# Reading an antibody interface with malonate decarboxylase acyl carrier protein

A valine near the start of a target helix lies where both antibody chains meet, offering its side chain to VH and its backbone to VL. It belongs to the malonate decarboxylase acyl carrier protein of Malonomonas rubra.

Target sequence: MEGMLNELNFKFKSENPVDVVLPKHHYGVVGSGDLEVLLKKHELEGAVEIRVVSPVRGFDHVWEKVLEKVISDAEVGNVAIEINDNNATPVVVALRLAQALSEAKSAEQSVN

Starting antibody Fv: VH: QVQLQQSGPRLVRPSQTLSLTCAISGDSVTASITAWSWIRQSPSRGLEWLGRTIKIGSWLDDYAVSVKSRITVNPDTSRNQFTLQLNSVTPEDTALYYCARELFSPNSPNQYIDYWGQGTLVTVSS VL: QSALTQPASVSGSPGQSITISCTGTSSDIGYGNYVSWYQQHPDKAPKVLLYEVSKRPSGVSSRFSGSKSGNTASLTISGLQAEDQADYHCSSVAFDSSWVFGGGTKLTVL

This is the structural model for those sequences.
Amino acid sequence: MEGMLNELNFKFKSENPVDVVLPKHHYGVVGSGDLEVLLKKHELEGAVEIRVVSPVRGFDHVWEKVLEKVISDAEVGNVAIEINDNNATPVVVALRLAQALSEAKSAEQSVN
Amino acid sequence: QVQLQQSGPRLVRPSQTLSLTCAISGDSVTASITAWSWIRQSPSRGLEWLGRTIKIGSWLDDYAVSVKSRITVNPDTSRNQFTLQLNSVTPEDTALYYCARELFSPNSPNQYIDYWGQGTLVTVSS
Amino acid sequence: QSALTQPASVSGSPGQSITISCTGTSSDIGYGNYVSWYQQHPDKAPKVLLYEVSKRPSGVSSRFSGSKSGNTASLTISGLQAEDQADYHCSSVAFDSSWVFGGGTKLTVL
């Protein structure tokens, strides 16, 4: 299938954000129906910035809803997130990002 | 071994609320890679997914557009069960209702429904 | 009014192979690999046969195989047996995480 990638950018800020522990964290793989998440600790005045690269178009609101929920639940700040998506569904996005943030907050790394 | 046991009334009058319960054994309603869903089946519509709830931090609920304004799926962690509430029912809601578990693979973004309840035939009639 | 199109019925004789098609769109079947197939015997709940187009859960016979090309998925049953007589439902997950189902195919084993 011919795919043209779309770029989306989001910024969120929790009321009382907590910094992640890991300065850099990679989670996941770019396979069909999955996504890769890269986290970098970054000075953003407590905010979280998210860049999404995805072959899916026309679902910006769905991305925003899912990402906002996950960031709100995690209560993180000062992290820049890059998501490389290959047709993941919103539930998979939520699962992967929540796990990546949990690992970054607890100083645990993915098994390699 | 996971089992889903349904309960609830089989006859509901139009305009009332349909309420069904699905009790879970062999798994937890809070399990991290599973969602808990309701699916119905009728001769005219076949299988129709209604909605799910899944615990990812807080609960994430997704509902089918056709019923989104009338449906709620509620987890009950203390009883390890989840419920369906479908408001303002009409005869078009007559169907065989199933609760189900949606499994998400930890190593792949795959979704499928691996366990189904026994089914509850609900008739909406005056 | 199913989102995915399946033939209403198919038939075959013991030992033969049969294929059931399932056609959707780029927003449900074509965009990803979320096709799954469910077998349903009379008065029983559906049971998963295949997920991710072609993967079999533990305990499902290798006689069941699946494939996808563009917006059309296929379930093939080889070595047809009497107990394969059932309804077969294809399904997929649309962009918004909702499940869509075909109308079902009744398989008769002659």
């Amino acid at each position: 299938m011919e795919g043209m990638l779309n770029e989306l950018n989001f910024k969120f800020k929790s009321e009382n954000p907590v910094d992640v522990v890991l300065p850099k964290h990679h989670y996941g793989v770019v396979g069909s129906g999955d996504l890769e998440v890269l986290l970098k600790k970054h000075e953003l005045e407590g905010a979280v910035e998210i860049r999404v690269v995805s072959p899916v178009r026309g679902f910006d609101h769905v991305w925003e809803k899912v990402l906002e929920k996950v960031i709100s639940d995690a209560e993180v700040g000062n992290v820049a997130i890059e998501i490389n998506d290959n047709n993941a569904t919103p539930v998979v996005v939520a699962l992967r990002l929540a796990q990546a943030l949990s690992e970054a907050k607890s100083a645990e790394q993915s098994v390699n | 071994q996971v089992q889903l046991q349904q309960s609830g009334p089989r006859l509901v009058r139009p305009s009332q609320t349909l309420s069904l319960t699905c009790a879970i054994s062999g798994d937890s309603v809070t399990a991290s890679i599973t969602a808990w869903s309701w699916i119905r089946q009728s001769p005219s519509r076949g299988l129709e997914w209604l909605g799910r709830t899944i615990k990812i931090g807080s609960w994430l609920d997704d509902y089918a557009v056709s019923v989104k304004s009338r449906i709620t799926v509620n987890p009950d962690t203390s009883r390890n069960q989840f419920t369906l509430q479908l408001n303002s029912v009409t005869p078009e809601d007559t169907a065989l209702y199933y609760c189900a578990r949606e499994l998400f693979s930890p190593n792949s973004p795959n979704q499928y429904i691996d366990y189904w309840g026994q089914g509850t035939l609900v008739t909406v009639s005056s | 009014q199913s989102a995915l199109t399946q033939p209403a019925s198919v038939s075959g004789s013991p030992g033969q192979s049969i294929t059931i098609s399932c056609t959707g769109t780029s927003s449900d079947i074509g965009y990803g690999n979320y096709v799954s197939w469910y077998q349903q015997h009379p008065d029983k709940a559906p049971k998963v046969l295949l997920y991710e187009v072609s993967k079999r859960p533990s305990g499902v016979s290798s006689r069941f195989s699946g494939s996808k090309s563009g917006n059309t998925a296929s379930l093939t049953i080889s070595g047809l047996q009497a107990e394969d007589q059932a309804d077969y439902h294809c399904s997929s997950v649309a962009f918004d995480s909702s499940w869509v189902f075909g109308g079902g195919t009744k398989l008769t084993v002659l």

All structures and binding effects here are a prediction model's presumably reasonable guesses rather than measurements. Antibody residues are marked VH or VL and numbered sequentially along each chain; unmarked residues are the target's. Each variant is built on and compared with the working design, the best so far.

## 1. CDR-L1 and CDR-L3

What does VL p.Asn33Arg + p.Ala94Ser + p.Ser97Gln do?

It scores level with the working design and is not kept. VL Gln97 retains the hydrogen bond to the Val91 backbone and adds one to Thr89, while VL Arg33 loses the bond to Ser32. VL Ser94, like the alanine, only grazes Thr89. Gains and losses may cancel.

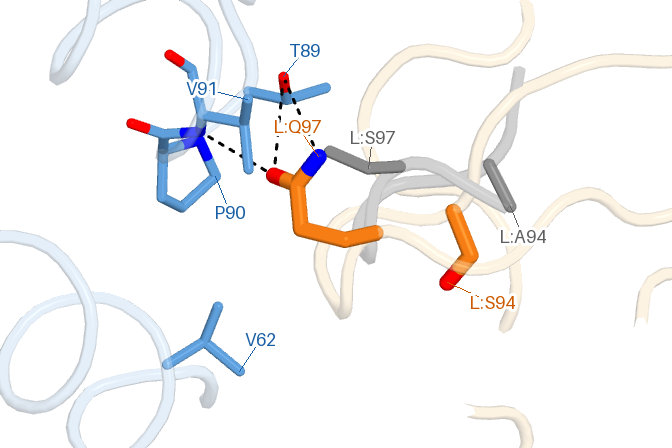
VL p.Ser97Gln + p.Ala94Ser near Thr89, Pro90 and Val91, with old side chains gray, new ones orange and target residues blue. These views use one predicted model apiece and draw its polar contacts as dashes; only those that persist from model to model count as bonds in the text.

## 2. CDR-H2, CDR-H3 and CDR-L1

How does VH p.Gly57Ser + p.Pro109Tyr + VL p.Tyr31Arg fare?

It is expected to hurt and is dropped. VH Tyr109 leaves the proline's place against Gly33 and Asp34 for Leu95, Arg96 and Gln99. VH Ser57 meets Asp73, and VL Arg31 still holds Asn87. Leaving the target loop may be costly, though no substitution is isolated.

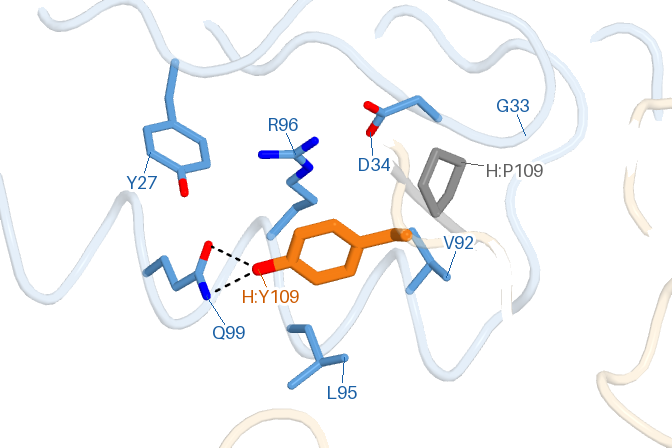
VH p.Pro109Tyr with Gly33, Asp34, Leu95, Arg96 and Gln99.

## 3. CDR-H3 and CDR-L1

Where does VH p.Pro106Arg + p.Pro109Ser + VL p.Tyr34His rank?

It scores below the working design, which stays. VH Ser109 bonds to the Gly33 backbone but loses Asp34, and VL His34 lacks the tyrosine's bond to Gly33. VH Arg106 adds a backbone hydrogen bond with Arg96. These mixed changes leave the decline unexplained.

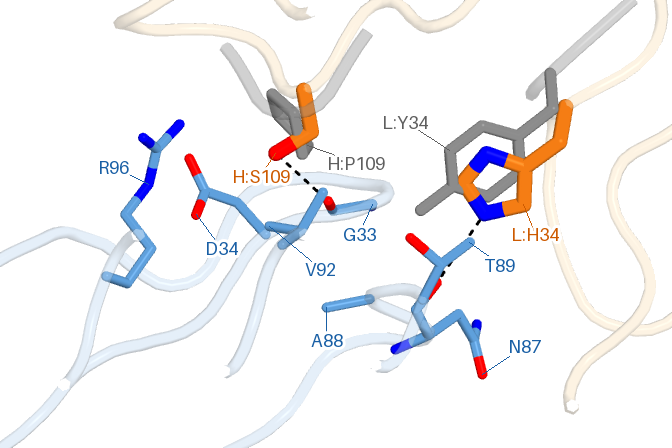
VH p.Pro109Ser + VL p.Tyr34His beside Gly33, Asp34, Asn87 and Thr89.

## 4. CDR-H3 and CDR-L3

What follows from VH p.Pro106Arg + VL p.Phe95Gly + p.Ser97Asn?

Predicted binding is about the same, so nothing carries forward. Removing the VL Phe95 ring gives up hydrophobic contact with Val56 and Phe59. New hydrogen bonds may compensate: VH Arg106 reaches Tyr27, Arg96 and Gln99, while VL Asn97 exchanges the Val91 backbone bond for one to Thr89.

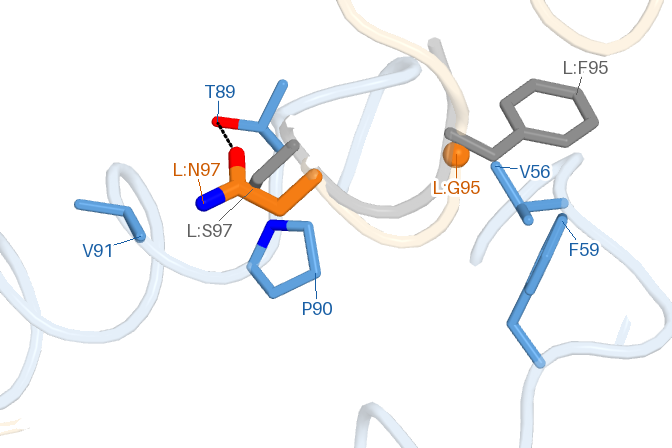
VL p.Ser97Asn + p.Phe95Gly with Val56, Phe59, Thr89 and Val91.

## 5. CDR-L1

What is the effect of VL p.Tyr31Ser?

It is expected to help slightly and enters the working design. The tyrosine lies against Asn87 and makes a backbone hydrogen bond with it, whereas the small serine hardly reaches it. The contacts do not explain the gain.

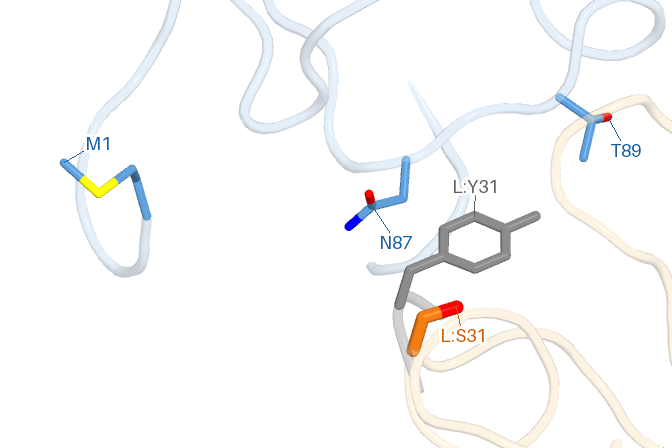
VL p.Tyr31Ser near Met1, Asn87 and Thr89.

## 6. CDR-H3, CDR-L1 and CDR-L3

How does VH p.Pro109Ser + VL p.Gly32Tyr + p.Phe95Gly compare?

This variant is predicted to bind more tightly, and all three substitutions carry forward. VL Tyr32 rests against Asn87 and Thr89, where glycine has no side chain to offer. VL Gly95 largely releases Val56 and Phe59, and VH Ser109 only brushes Asp34. The new ring plausibly outweighs those losses, but the result belongs to the set.

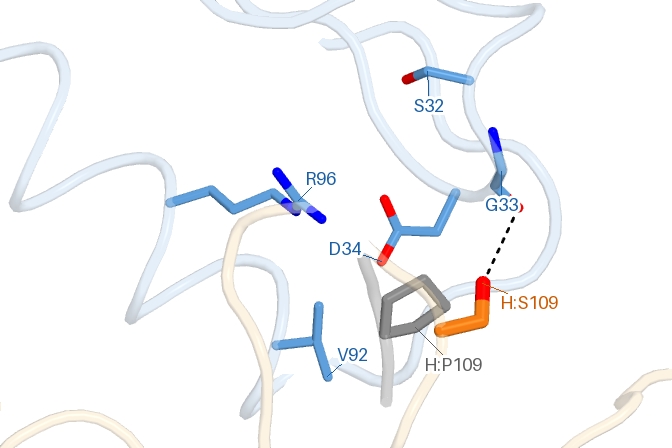
VH p.Pro109Ser beside Ser32, Gly33 and Asp34.

## 7. CDR-H3

What happens with VH p.Asn107Ser?

The variant ties by the score, and the asparagine stays. Both small polar side chains sit at the fringe of Arg96, which suggests that neither contributes much.

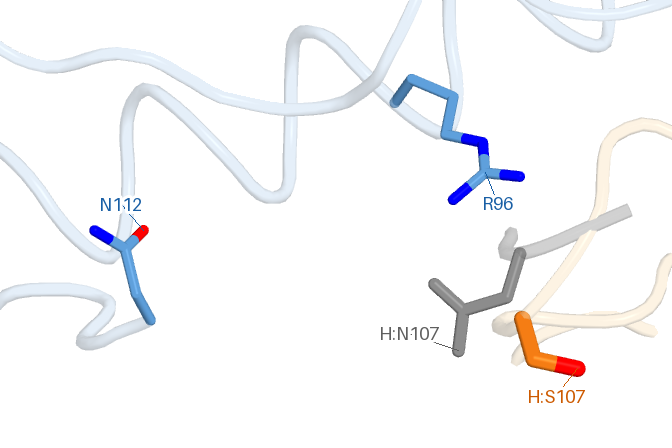
VH p.Asn107Ser near Arg96 and Asn112.

## 8. CDR-H2 and CDR-L3

What comes of VH p.Gly57Lys + p.Leu60Asp + VL p.Asp96Trp?

It is far inferior by the score and is discarded. VL Trp96 extends beyond the aspartate's partners, Phe59 and Val62, to Trp63, Pro90 and others. VH Asp60 forms a salt bridge with Lys69 but loses Val66 and approaches Asp73, while VH Lys57 nears Lys105. Like-charge repulsion may contribute, as may the strain of accommodating tryptophan.

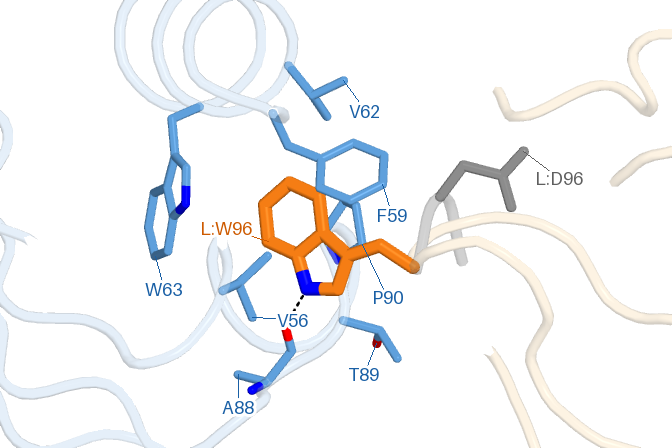
VL p.Asp96Trp among Phe59, Val62, Trp63 and Pro90, with the old binder overlaid on the new pose.

## 9. CDR-L1 and CDR-L3

How does VL p.Ser31Tyr + p.Tyr32Leu + p.Ser97Asn perform?

Much weaker binding is predicted, so the working design stands. VL Leu32 only skims Asn87 and Thr89, and VL Asn97 trades the Val91 backbone bond for one to Thr89. VL Tyr31 turns toward the target's N-terminus and Pro55, losing the bond to Asn87. A looser hold on the Asn87 loop is one likely cause.

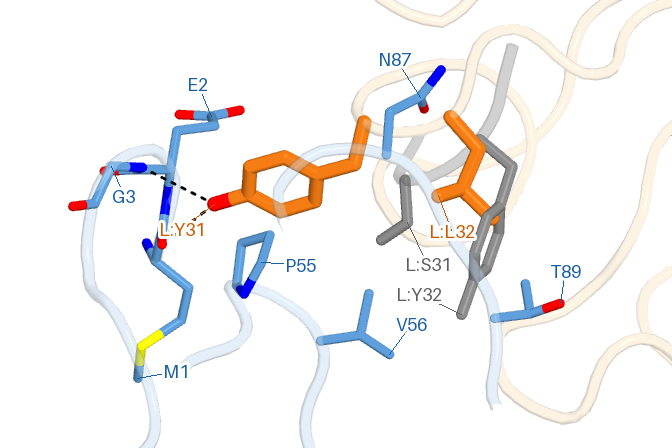
VL p.Ser31Tyr + p.Tyr32Leu with Glu2, Pro55, Asn87 and Thr89.

## 10. CDR-L1

What does VL p.Tyr32Val do?

It is expected to hurt, and the tyrosine stays. Valine still meets Asn87 but loses Thr89. This single substitution shows that the position matters, probably because a broad ring spans both residues as glycine, leucine and valine do not.

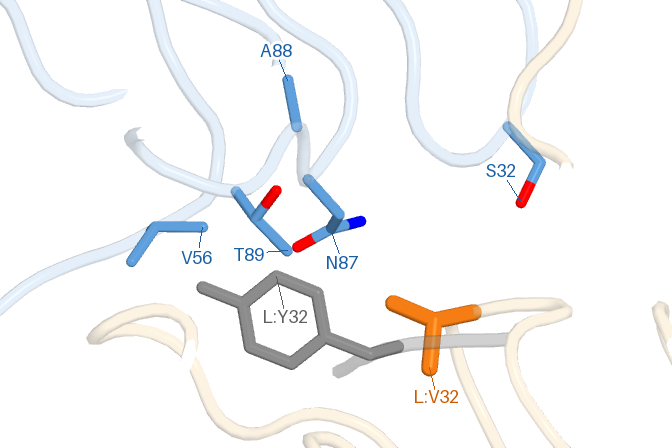
VL p.Tyr32Val beside Asn87, Ala88 and Thr89.

## 11. CDR-H2, CDR-H3 and CDR-L3

Where does VH p.Trp59Asp + p.Phe104Val + VL p.Asp96Ser land?

It scores far below the working design and is dropped. Beforehand, VH Phe104 covers Val91, Val92 and Leu95, VH Trp59 has a backbone bond with Lys69, and VL Asp96 touches Phe59 and Val62. The variant cannot be placed reliably, so its contacts are unknown. Losing two aromatic side chains is a possible cause.

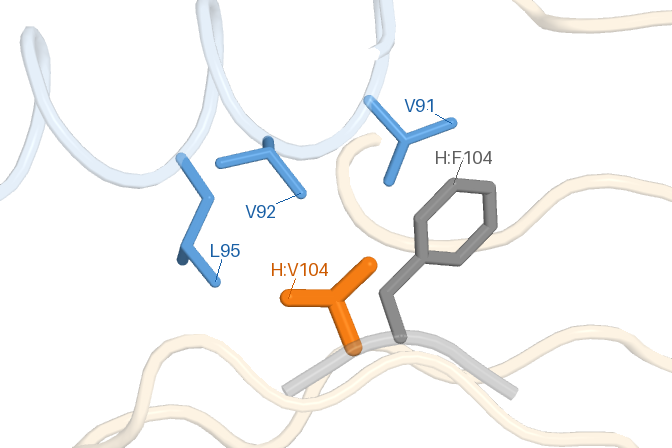
VH p.Phe104Val with Val91, Val92 and Leu95.

## 12. CDR-H2 and CDR-H3

What is expected of VH p.Trp59Asn + p.Asn107Ile + p.Ser108Tyr?

It is predicted to bind more weakly and is set aside. Backbone bonds with Lys69 and Arg96 survive, VH Ile107 adds another to Arg96, and VH Tyr108 leans on Leu95. However, VH Ile56 loses Ala94, and VH Leu60 loses Val66 and Lys69. Perhaps the tryptophan supports the shape of CDR-H2.

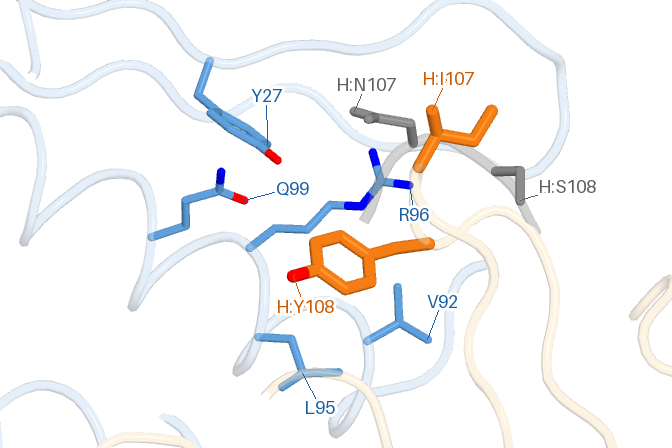
VH p.Ser108Tyr + p.Asn107Ile near Leu95 and Arg96, with the old binder overlaid on the new pose.

## 13. CDR-H2, CDR-H3 and CDR-L1

How does VH p.Ile56Phe + p.Pro106Gln + VL p.Ser31Thr fare?

The set is expected to hurt greatly and is not kept. VH Phe56 adds Lys69, Val70 and Ala98 to the isoleucine's partners, and VL Thr31 gains Val56. Yet VH Gln106 loses the backbone bond with Arg96, and VH Ser58 its bond to Lys69. The larger ring may displace its neighbours.

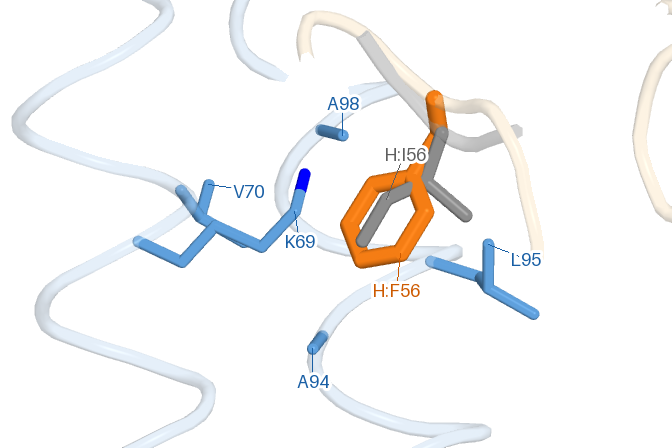
VH p.Ile56Phe among Lys69, Val70, Ala94, Leu95 and Ala98.

## 14. CDR-H2, CDR-H3 and CDR-L3

What results from VH p.Leu60Arg + p.Pro106Arg + VL p.Ser97Asn?

By the score it is far inferior, leaving the working design in place. VH Arg60 and VH Arg106 form salt bridges with Asp73 and Glu103, respectively. The leucine's contact with Val66 disappears, as does the serine's bond to the Val91 backbone. Surface charge pairs, competing with water, may be poor compensation.

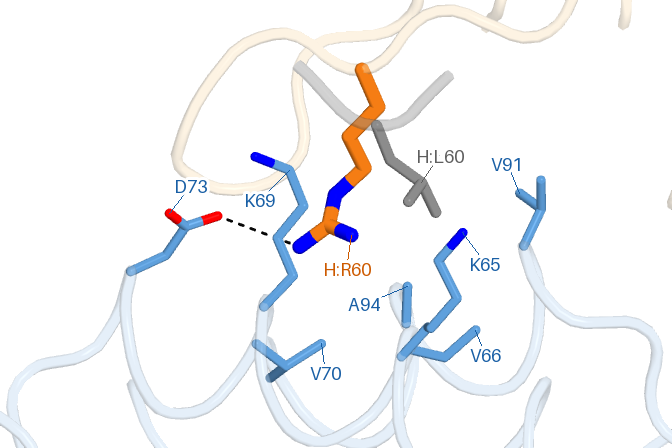
VH p.Leu60Arg with Val66, Lys69 and Asp73.

## 15. CDR-H2 and CDR-L1

How does VH p.Gly57Ser + VL p.Ser31Tyr + p.Tyr34His compare?

It scores above the working design and replaces it. Where serine makes only a backbone bond with Asn87, VL Tyr31 lies against Pro55 and Val56 and bonds to the backbone from Asp85 through Asn87. VL His34 swaps contacts with Asp34 and Thr89 for hydrogen bonds to Asn87, and VH Ser57 settles against Asp73.

Each substitution also appears in an earlier, lower-scoring variant, so context seems important. VL Tyr31 may need VL Tyr32 beside it to take this position.

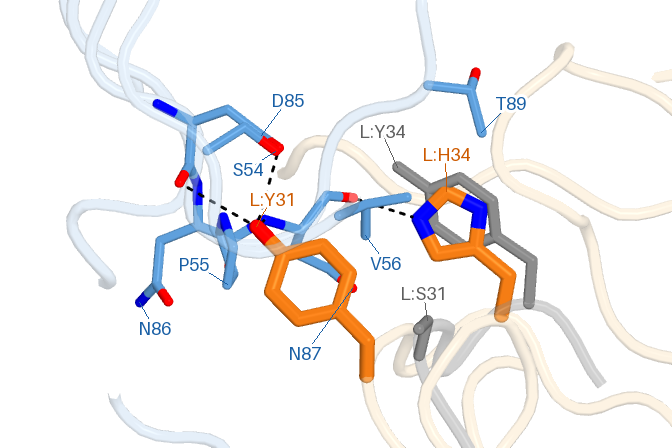
VL p.Ser31Tyr + p.Tyr34His with Pro55, Val56, Asp85, Asn86 and Asn87.

## 16. CDR-H2 and CDR-H3

What happens with VH p.Asp61Tyr + p.Phe104Tyr + p.Ser109Tyr?

The variant is predicted to bind far more weakly and is dropped. VH Tyr109 abandons Asp34, Asn87 and Ala88 for the helix around Leu95, echoing variant 2. VH Tyr104 keeps the phenylalanine's hydrophobic partners but brings a hydroxyl that may be costly to bury. VH Tyr61 gains a backbone bond with Lys65. Their separate effects are unresolved.

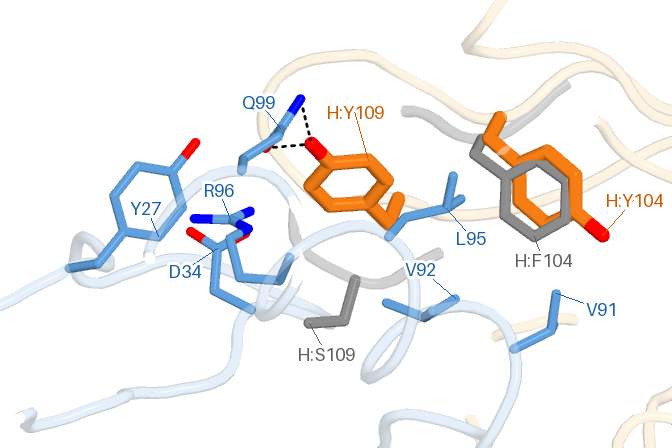
VH p.Ser109Tyr + p.Phe104Tyr near Asp34, Val91, Val92 and Leu95.

## 17. CDR-H3 and CDR-L3

Where does VH p.Pro106Arg + VL p.Ser97Gly + p.Trp99Tyr rank?

It scores about even and is not adopted. VH residue 106 remains marginal to Arg96, and neither ring at VL 99 has a lasting target contact. VL Gly97 loses the Val91 backbone bond, suggesting that this loss alone does not explain variants 9 and 14.

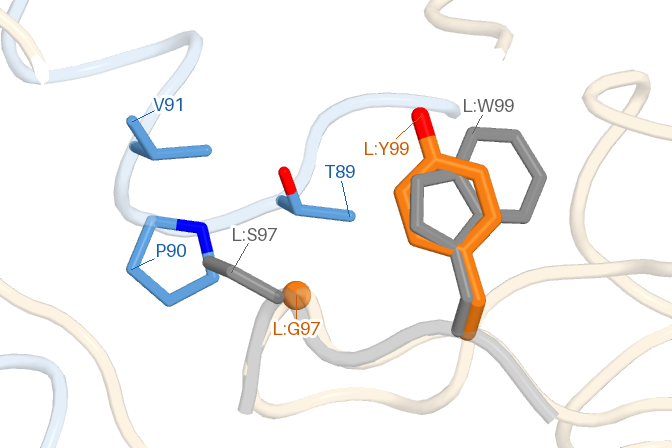
VL p.Ser97Gly + p.Trp99Tyr with Thr89, Pro90 and Val91.

## 18. CDR-H3 and CDR-L1

What follows from VH p.Pro106Lys + p.Ser109Lys + VL p.Tyr31Asn?

It is expected to hurt and is set aside. VL Asn31 keeps just a backbone bond with Asn87, giving up Pro55, Val56, Asp85 and Asn86. VH Lys106 reaches Asn112, and VH Lys109 retains the serine's neighbours while bonding to the Asn86 backbone. The missing tyrosine network is a plausible cause.

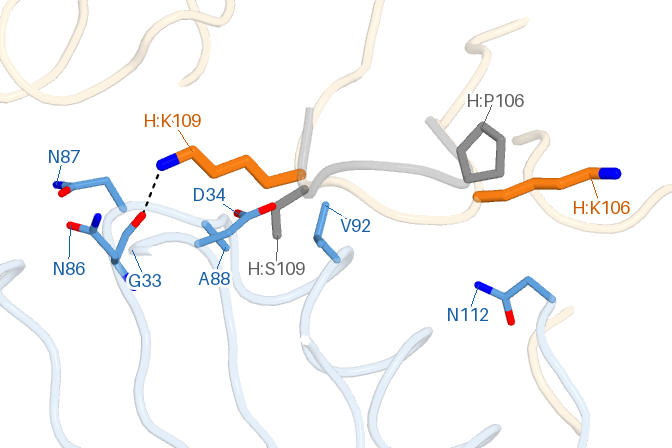
VH p.Ser109Lys + p.Pro106Lys near Asp34, Asn86, Asn87 and Asn112.

## What this target wants from a binder

Variant 15 is the overall best and scores far above the start, with a confidently predicted interface. It carries VH p.Gly57Ser + p.Pro109Ser + VL p.Gly32Tyr + p.Tyr34His + p.Phe95Gly, with VL 31 back to its starting tyrosine.

Final antibody Fv: VH: QVQLQQSGPRLVRPSQTLSLTCAISGDSVTASITAWSWIRQSPSRGLEWLGRTIKISSWLDDYAVSVKSRITVNPDTSRNQFTLQLNSVTPEDTALYYCARELFSPNSSNQYIDYWGQGTLVTVSS VL: QSALTQPASVSGSPGQSITISCTGTSSDIGYYNHVSWYQQHPDKAPKVLLYEVSKRPSGVSSRFSGSKSGNTASLTISGLQAEDQADYHCSSVAGDSSWVFGGGTKLTVL

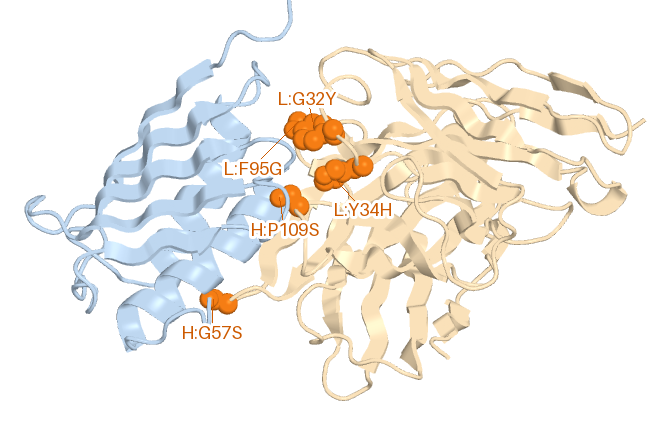
The whole final complex, with the target pale blue, the binder pale orange and side chains that differ from the start as orange spheres.

The predictions favor surrounding the Asp85 to Thr89 stretch with rings that can also hydrogen bond. VL Tyr32 has the most direct support, while VL Tyr31 and VL His34 are favored as part of a combination. Small, polar VH Ser109 fits alongside, between Asp34 and Asn87.

On the helices, the favored designs keep hydrophobic side chains: VH Phe104 over Val91, Val92 and Leu95, VH Ile56 against Ala94 and Leu95, and VH Leu60 along Lys69. They also retain VH Trp59. VH Ser58 bonds to Lys69 and Asp73, and the CDR-H3 backbone holds Arg96.

The predictions disfavor an aliphatic residue in place of VL Tyr32. With less certainty, since these substitutions come in groups, they also disfavor charge at VH 60, tyrosine at VH 109, bulky rings at VH 56 or VL 96, and replacing VH Trp59 or VH Phe104. Extra contacts and salt bridges do not reliably improve predicted binding when existing contacts are lost with them.